The target is a lipocalin-like domain-containing protein from unclassified Gemmatimonadota.

Target sequence: MKRIQRLLAVSAVAAVACSDSFQPSVSNVSGIYQAQSFTTTDNAGTHDWIVAGASLELLLTPQGTSSGQLVVPDTTASGGFLIALLIGSWTLTGDIIKFDQAVDTFVRDLAWIATKDRLTADQTLGTGTRIKVVLTRQPL

Starting nanobody, numbered sequentially along the chain: EVQLVESGGGLVQTGDSLRLSCAASGSISSIDSMAWFRQAPGKQRELVARVSDIFPTQYADFAKVRFTISRDTAKQTVYLQMSSLRPEDTAVYYCAVITLRGTYWGQGTQVTVSS

Structure prediction before any mutation:
């Protein structure tokens, strides 16, 4: 009885450990994502772009296409916004997503880490700016 | 205080390419942008292209196909690659850093396109 319980416990622990991991695939990463958080940090401090009125939405299709939009308040214009349509493609390599989009934005430049219902980017750009973005997958 | 030094202007022929460069000194933040403007004789200064860390890259309609803005971020340097130049591109080209407190301007570099 105890010998069988020890073997079963080891097997159950191993099975539970394997079942907790998220394995990104085209099907389970596809969907609509919206930015939950979006900040930049440089020598002048941290700027919260969501509080400032920015938004980022991305659609990732199972066919490998992307769409959506980036809306950013124009800090040089009174009350204005800059809008980019994020039309292009996406690829998945391991847990990393890369975009290939016609419009030049940071979305195209970053590597995005796919986890369950989330895409995250946290990179220091060549300018020294640290950009952190968390996208959450939207329910149907 | 930001200081800007442009270079690369000159006299070229229709159809030629030309690359302008502008080095910035001083602090530039993530909410700032770098840009190229131009001013032809008797005309108002107009945006050519604008680039930043966060803002979508912008081009004026006349520049969308023929001109490309880019950066060497390690050197705080912005470039304007101009292709298929036409006589109507003749202007003084200005580098700019656009901030919340205002815009810092370079001295300008002349581009002249002969027919």
């Amino acid at each position: 009885m105890k010998r069988i319980q020890r073997l079963l416990a080891v097997s159950a622990v191993a099975a539970v450990a394997c079942s907790d991991s998220f394995q990104p695939s085209v099907s389970n990463v596809s969907g609509i994502y919206q930015a939950q958080s979006f900040t930049t940090t440089d020598n002048a401090g941290t700027h919260d772009w969501i509080v400032a009125g920015a938004s980022l939405e991305l659609l990732l299709t199972p066919q490998g296409t992307s769409s959506g939009q980036l809306v950013v308040p124009d800090t040089t214009a009174s009350g204005g916004f800059l809008i980019a349509l994020l039309i292009g493609s996406w690829t998945l390599t391991g847990d990393i997503i890369k975009f290939d989009q016609a419009v030049d934005t940071f979305v195209r430049d970053l590597a995005w880490i796919a986890t369950k219902d989330r895409l995250t980017a946290d990179q220091t750009l060549g300018t020294g700016t640290r950009i952190k973005v968390v996208l959450t997958r939207q329910p149907l | 205080e930001v200081q800007l030094v442009e270079s690369g202007g000159g006299l070229v022929q229709t159809g030629d390419s030309l690359r302008l460069s502008c080095a910035a000194s001083g602090s530039i933040s993530s909410i700032d942008s770098m840009a190229w403007f131009r001013q032809a004789p008797g005309k108002q200064r107009e945006l050519v292209a604008r680039v930043s860390d966060i803002f979508p890259t912008q081009y004026a309609d006349f520049a969308k196909v023929r001109f490309t803005i880019s950066r060497d971020t390690a050197k705080q340097t912005v470039y304007l690659q101009m292709s298929s130049l036409r006589p109507e591109d003749t202007a003084v080209y200005y580098c700019a850093v656009i901030t919340l407190r205002g815009t810092y301007w370079g001295q300008g570099t002349q581009v002249t396109v002969s027919s």

All structures and effects described here are computational predictions, evaluated at the binding interface rather than measured.

Trial 1 combines S30G in the binder's CDR1 with D53E and T57P in CDR2. S30 hydrogen-bonds to target T40 and D42, D53 to target T127 and T129, and T57 to target D104. The triple mutant is a better predicted binder and becomes the parent. The G30 backbone now bonds to target T127 and T129, E53 reaches the backbone of target G126 and T127, and P57 trades the D104 bonds for packing against target V103. The longer acid may suit this loop, but no mutation can be credited individually.

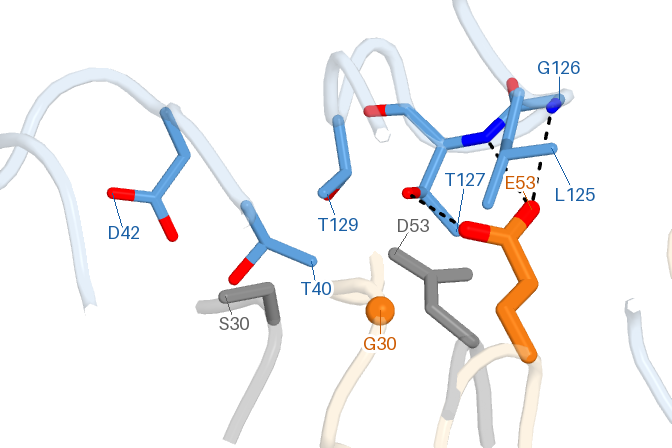
Binder mutations D53E and S30G near target T40, D42, G126, T127 and T129, with old side chains in gray, new ones in orange and target residues in blue. Dashes in these pictures mark polar contacts in a single prediction; the text follows the consensus of the predictions, so the two can differ.

Trial 2 makes E53D alone, shortening the side chain that packs against target L125 and T127 and bonds to the G126 and T127 backbone. The mutation is predicted to impair binding severely. D53 bonds to target T127 and T129 but misses the backbone, and binder P56 loses target V72 and I83. In this parent, the extra methylene of glutamate probably supplies useful reach.

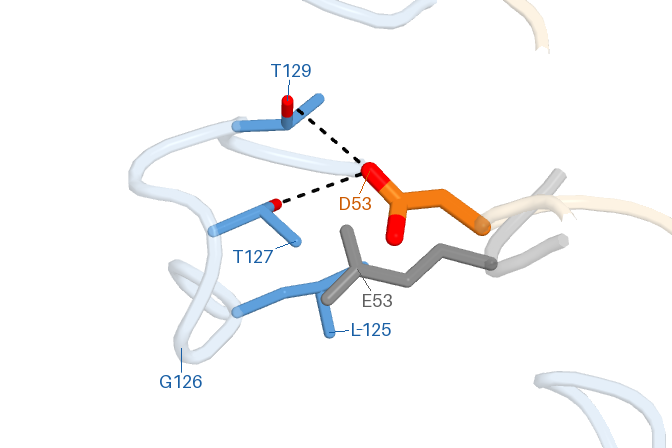
E53D beside target L125, G126, T127 and T129.

Trial 3 introduces G30S where the binder backbone hydrogen-bonds to target T127 and T129. It is predicted to be strongly deleterious, and no reliable binding mode emerges. Glycine might allow a backbone shape that serine disfavors, although an uncertain structure cannot establish this.

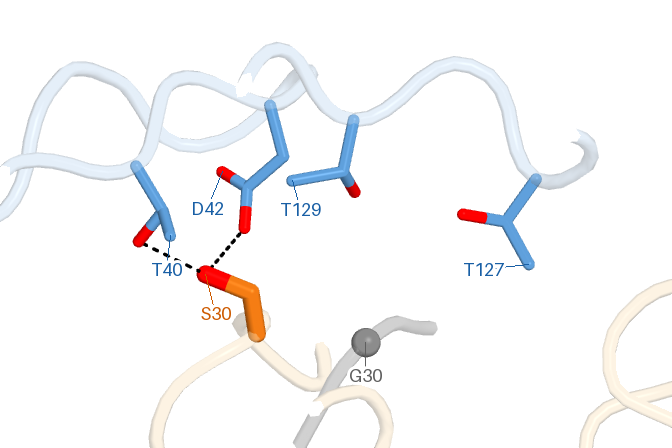
G30S with target T40, D42, T127 and T129.

Trial 4 tests R50G at the CDR2 arginine that forms a salt bridge with target D74. The mutation is predicted to destabilize the complex greatly. The binder docks differently, with G50 only grazing target L85 and I87. The charge pair with the D74 loop likely helps fix the original orientation.

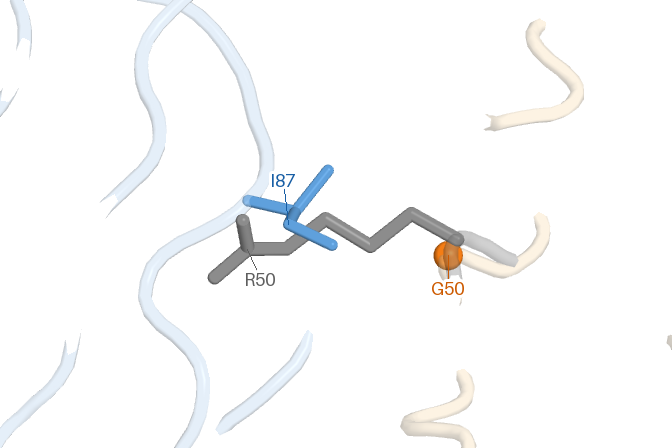
R50G near target I87, with the parent superimposed on the variant's pose.

Trial 5 makes D32L at a CDR1 position that has no persistent contact with the target. The variant is a much poorer predicted binder and cannot be placed with confidence. Contacts do not explain this, though the aspartate may support the binder's own loop conformation.

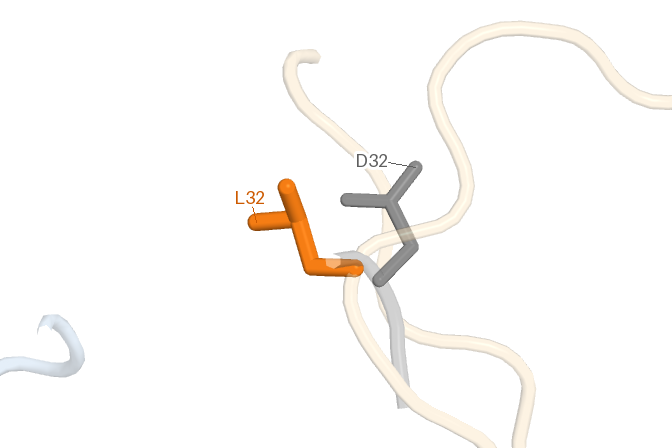
D32L, with the variant superimposed on the parent's pose and no target residue close enough to draw.

Trial 6 combines I28V, G30S and I54L. Binder I28 brushes target T127, G30 bonds to target T127 and T129, and I54 in CDR2 packs against target T40 and W49. The set is predicted to diminish binding sharply and gives no dependable pose. G30S already has this effect alone in the same parent, so little can be inferred about the other two mutations.

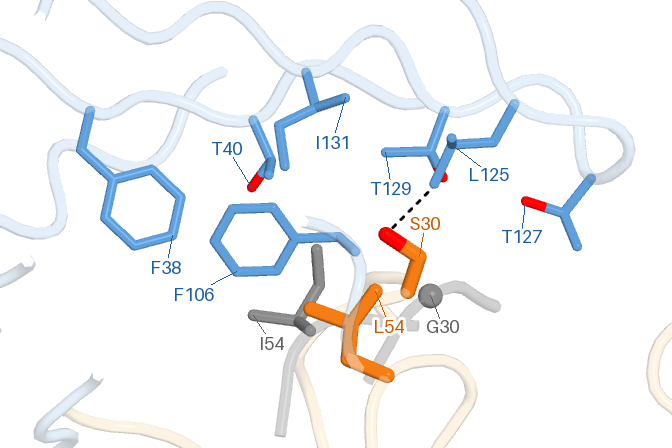
I54L and G30S among target F38, T40, F106, T127 and T129.

Trial 7 isolates I54L, moving the branch point of the side chain that rests on target T40 and W49. This too is predicted to be strongly deleterious, leaving the docking uncertain. Because leucine matches isoleucine in size and hydrophobicity, the site appears to select for shape as well.

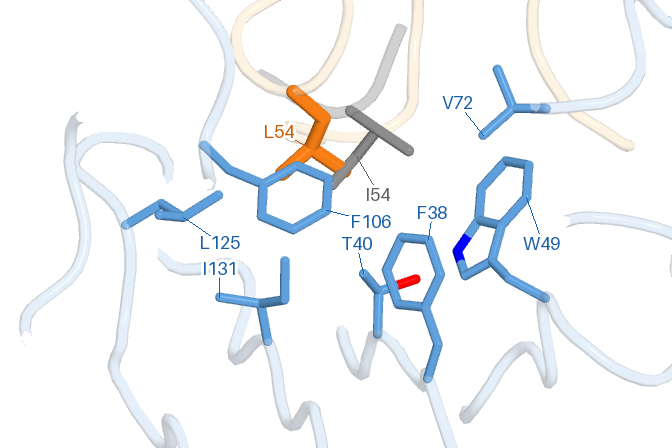
I54L surrounded by target F38, T40, W49, F106 and I131.

Trial 8 introduces S29H, G30Q and R50K. Binder S29 lightly touches target T127, G30 bonds to target T127 and T129, and R50 pairs with target D74. The combination is predicted to impair binding greatly, and no credible complex forms. Larger residues may crowd CDR1, and lysine may not reproduce the geometry of the arginine salt bridge, but these effects cannot be separated.

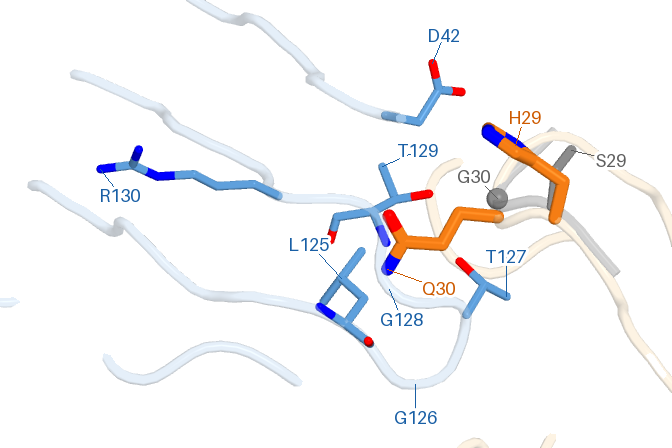
G30Q and S29H near target D42, T127 and T129, with the variant superimposed on the parent's pose.

Trial 9 places L100P in CDR3, where the leucine makes only marginal contact with target T75. The mutation is predicted to be neutral, and the parent is retained. P100 has no stable target contact, suggesting that the leucine contributes little at this edge of the interface.

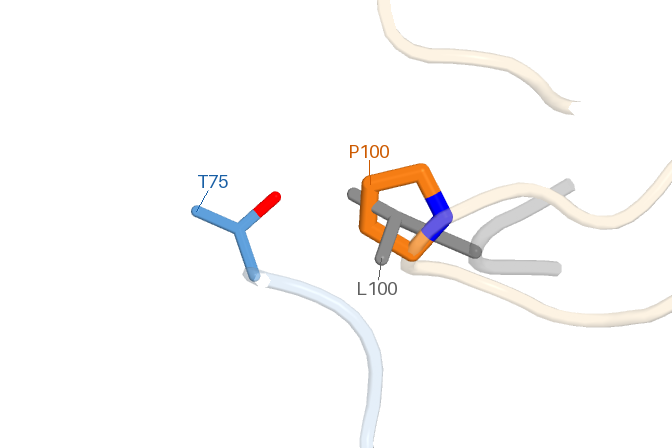
L100P beside target T75.

Trial 10 replaces the same leucine, at the fringe of target T75, with arginine. L100R is predicted to improve binding and is carried forward. R100 forms no lasting contact, so the interface does not account for the gain. A charged side chain may simply suit an exposed position better than a hydrophobic one.

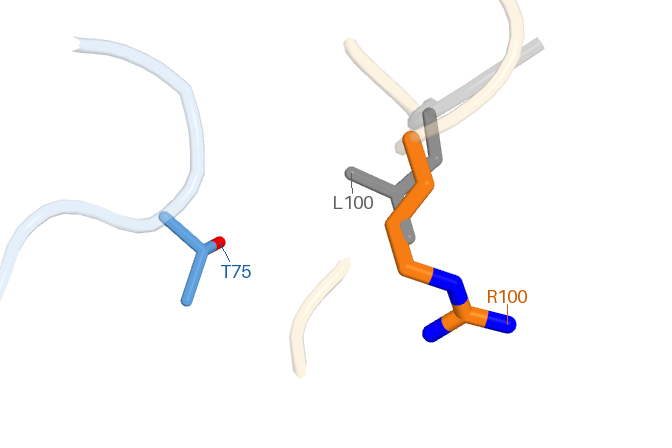
L100R beside target T75.

Trial 11 combines G30S, E53D and P57A. In the parent, G30 and E53 bond to the target segment from G126 to T129, and P57 packs against target V103. The variant is a far poorer predicted binder. S30 regains bonds to target T40 and D42, but D53 misses the target backbone, A57 makes no steady contact, and binder R71 loses a backbone hydrogen bond with target D104. The losses in and around CDR2 may outweigh the new bonds in CDR1.

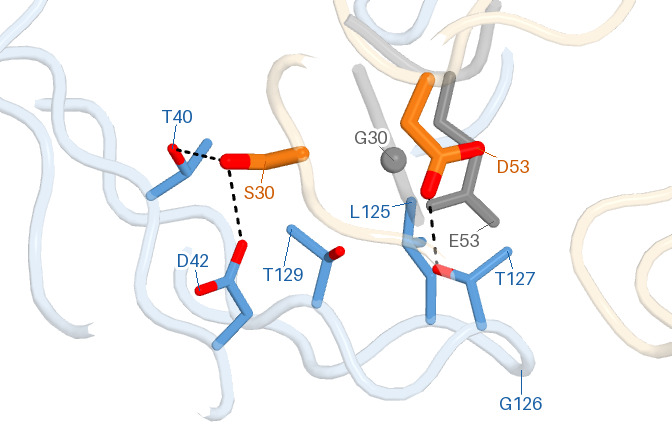
E53D and G30S with target T40, D42, G126, T127 and T129.

Trial 12 alters CDR2 through I54V, P56F and Q58Y. I54 rests on target T40 and W49, P56 on target L70, V72, L82, I83 and A84, and Q58 on target L82. The mutations are predicted to destabilize the complex severely, and the binder's position becomes uncertain. The hydrophobic strands around P56 may lack room for aromatic rings, or valine may underfill the I54 site.

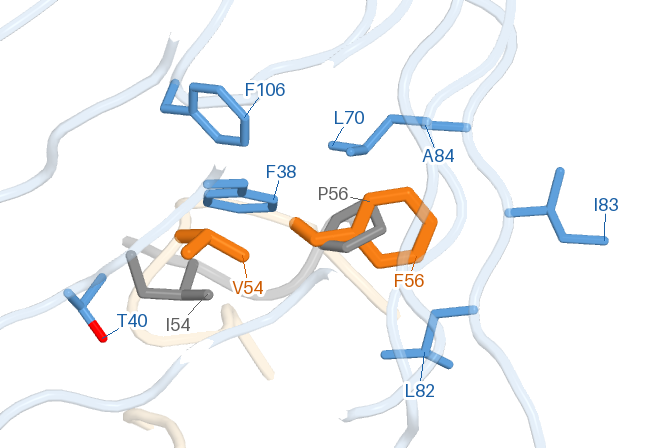
I54V and P56F against target F38, T40, L70, L82, A84 and F106.

Trial 13 makes V51I, E53L and P57H, also in CDR2. V51 skims target D104, E53 bonds to target G126 and T127, and P57 contacts target V103. Together they are predicted to diminish binding greatly, with no well-defined pose. Leucine cannot make the side-chain hydrogen bonds of glutamate, a plausible cause, although the other mutations may contribute.

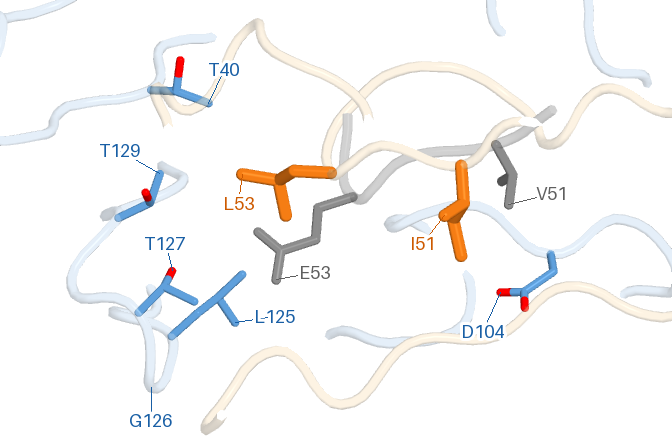
E53L and V51I near target D104, L125, G126 and T127.

Trial 14 tests I54H at the binder's contact with target T40 and W49. The mutation is predicted to be highly deleterious. The binder adopts another orientation, in which H54 has no consistent partner. A flat, polar imidazole probably fits poorly into a largely hydrophobic site that accommodates isoleucine.

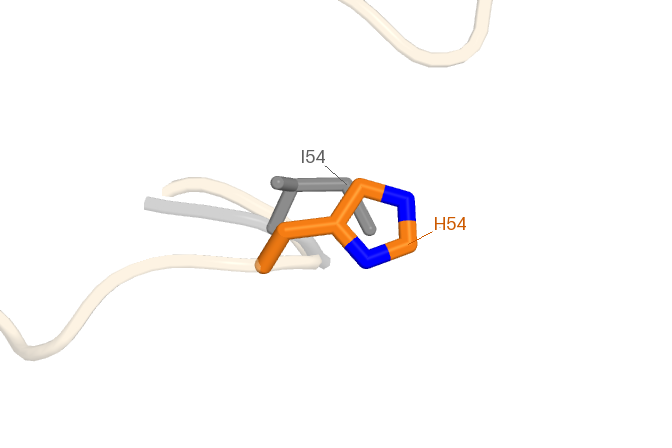
I54H, with the parent superimposed on the variant's pose and no target residue close enough to draw.

Trial 15 repeats E53D in the parent carrying R100, where E53 still packs against target L125 and T127 and bonds to the G126 and T127 backbone. The mutation is predicted to impair binding, though less than in trial 2. D53 keeps target L125 and a bond to T127 but loses the backbone bonds, and binder G30 also loses its bond to T127. The longer acid again seems preferable when position 30 is glycine.

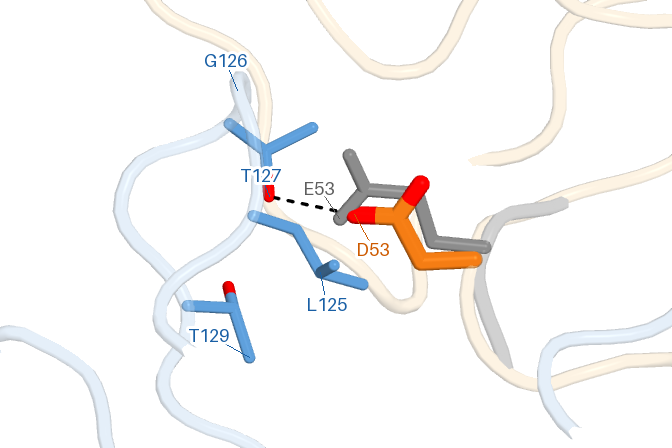
E53D beside target L125, G126, T127 and T129.

Trial 16 revisits G30S in the R100 parent, at the glycine whose backbone bonds to target T127 and T129. Here the mutation is predicted to boost binding, and the variant becomes the parent. S30 packs against target T129 in place of those bonds, while binder F55 loses target T75. The contacts do not explain the reversal from trial 3, whose parent differs only at position 100. Glycine is evidently not required, and the preference may reflect sequence context or variability in the predictions.

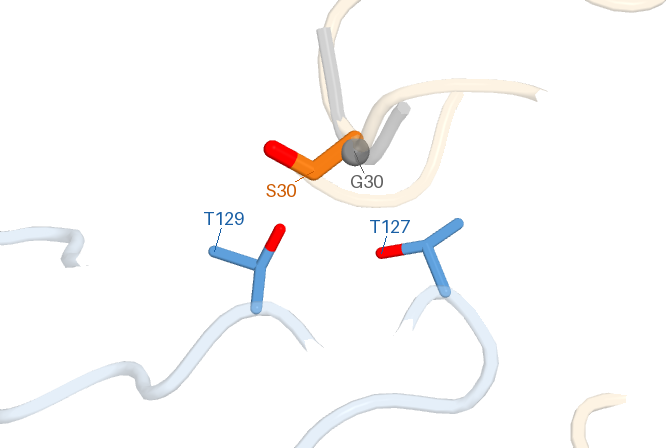
G30S beside target T127 and T129.

Trial 17 combines I28K, I54F and R100K. Binder I28 and R100 lie in glancing contact with target T127 and T75, respectively, and I54 packs against target T40 and W49. The variant is a much poorer predicted binder and lacks a trustworthy pose. Given the other results at position 54, the bulky phenylalanine is the likeliest cause, but it is not tested alone.

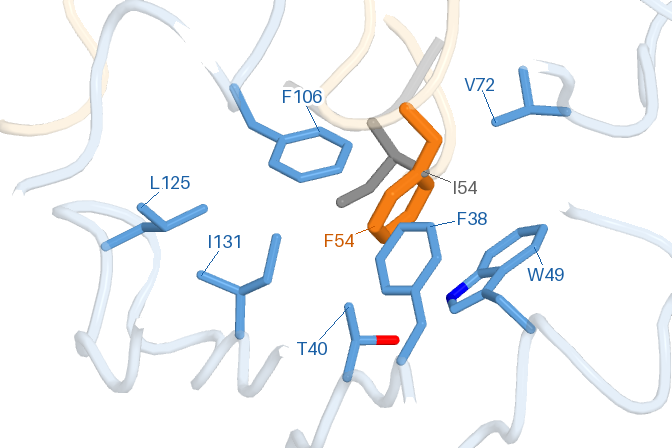
I54F among target F38, T40, W49, F106 and I131.

Trial 18 combines I28V, E53D and I98V. Binder I28 only brushes target T127, E53 bonds to the backbone of target G126 and T127, and I98 in CDR3 has no steady contact. The set is predicted to stabilize the complex and is kept. V28 makes no stable contact, V98 packs against target T76, and D53 bonds to target T127 and T129. Binder S29 and S30 gain bonds to target D42 and T40, respectively, although P57 loses target V103. Aspartate may work here because CDR1 engages the neighboring target residues, but the similar CDR1 bonds in trial 11 are not sufficient, and no single mutation can take the credit.

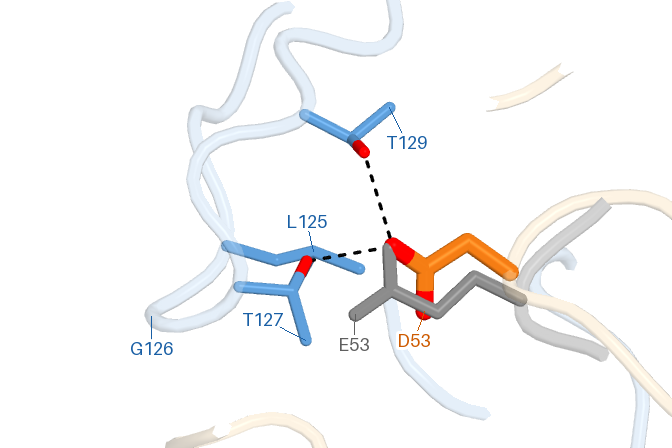
E53D with target L125, G126, T127 and T129.

The trial 18 variant is the best design overall, a far better predicted binder than the starting nanobody, with a confidently modelled interface. Positions 30 and 53 have returned to their original residues, leaving I28V, T57P, I98V and L100R as the net mutations.

Final sequence: EVQLVESGGGLVQTGDSLRLSCAASGSVSSIDSMAWFRQAPGKQRELVARVSDIFPPQYADFAKVRFTISRDTAKQTVYLQMSSLRPEDTAVYYCAVVTRRGTYWGQGTQVTVSS

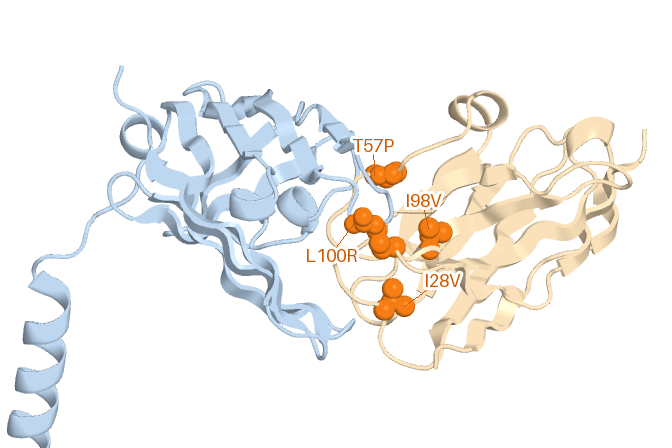
The final complex, with the target in pale blue, the binder in pale orange and side chains that differ from the start as orange spheres.

For this target, the predictions favor a hydrophobic CDR2 core bordered by polar contacts. Binder I54 sits among target F38, T40, W49, F106 and I131, and every variant that replaces it fares much worse. Binder F55 covers target W49 and the D74 to T76 loop, I31 packs against target H47, W49 and T75, and the compact P56 rests on target L82 and A84.

Around this core, the models favor arginine at binder position 50 opposite target D74, and an acid at 53 to hydrogen-bond with the target's T127 loop. Glutamate is preferred alongside G30, whereas aspartate serves in the final design, where the small polar S29 and S30 engage target D42 and T40. The binder framework adds a salt bridge from R71 to target D109 and backbone bonds from T73 to target G126 and T127. At the periphery, arginine is favored over leucine at binder position 100, while V28, P57 and V98 are supported only in combination.

The predictions argue against reshaping I54, removing R50 or making D32 a leucine and, less directly, against bulky residues at binder positions 29, 30 and 56. Substitutions at 30 and 53 are best reassessed in each new parent.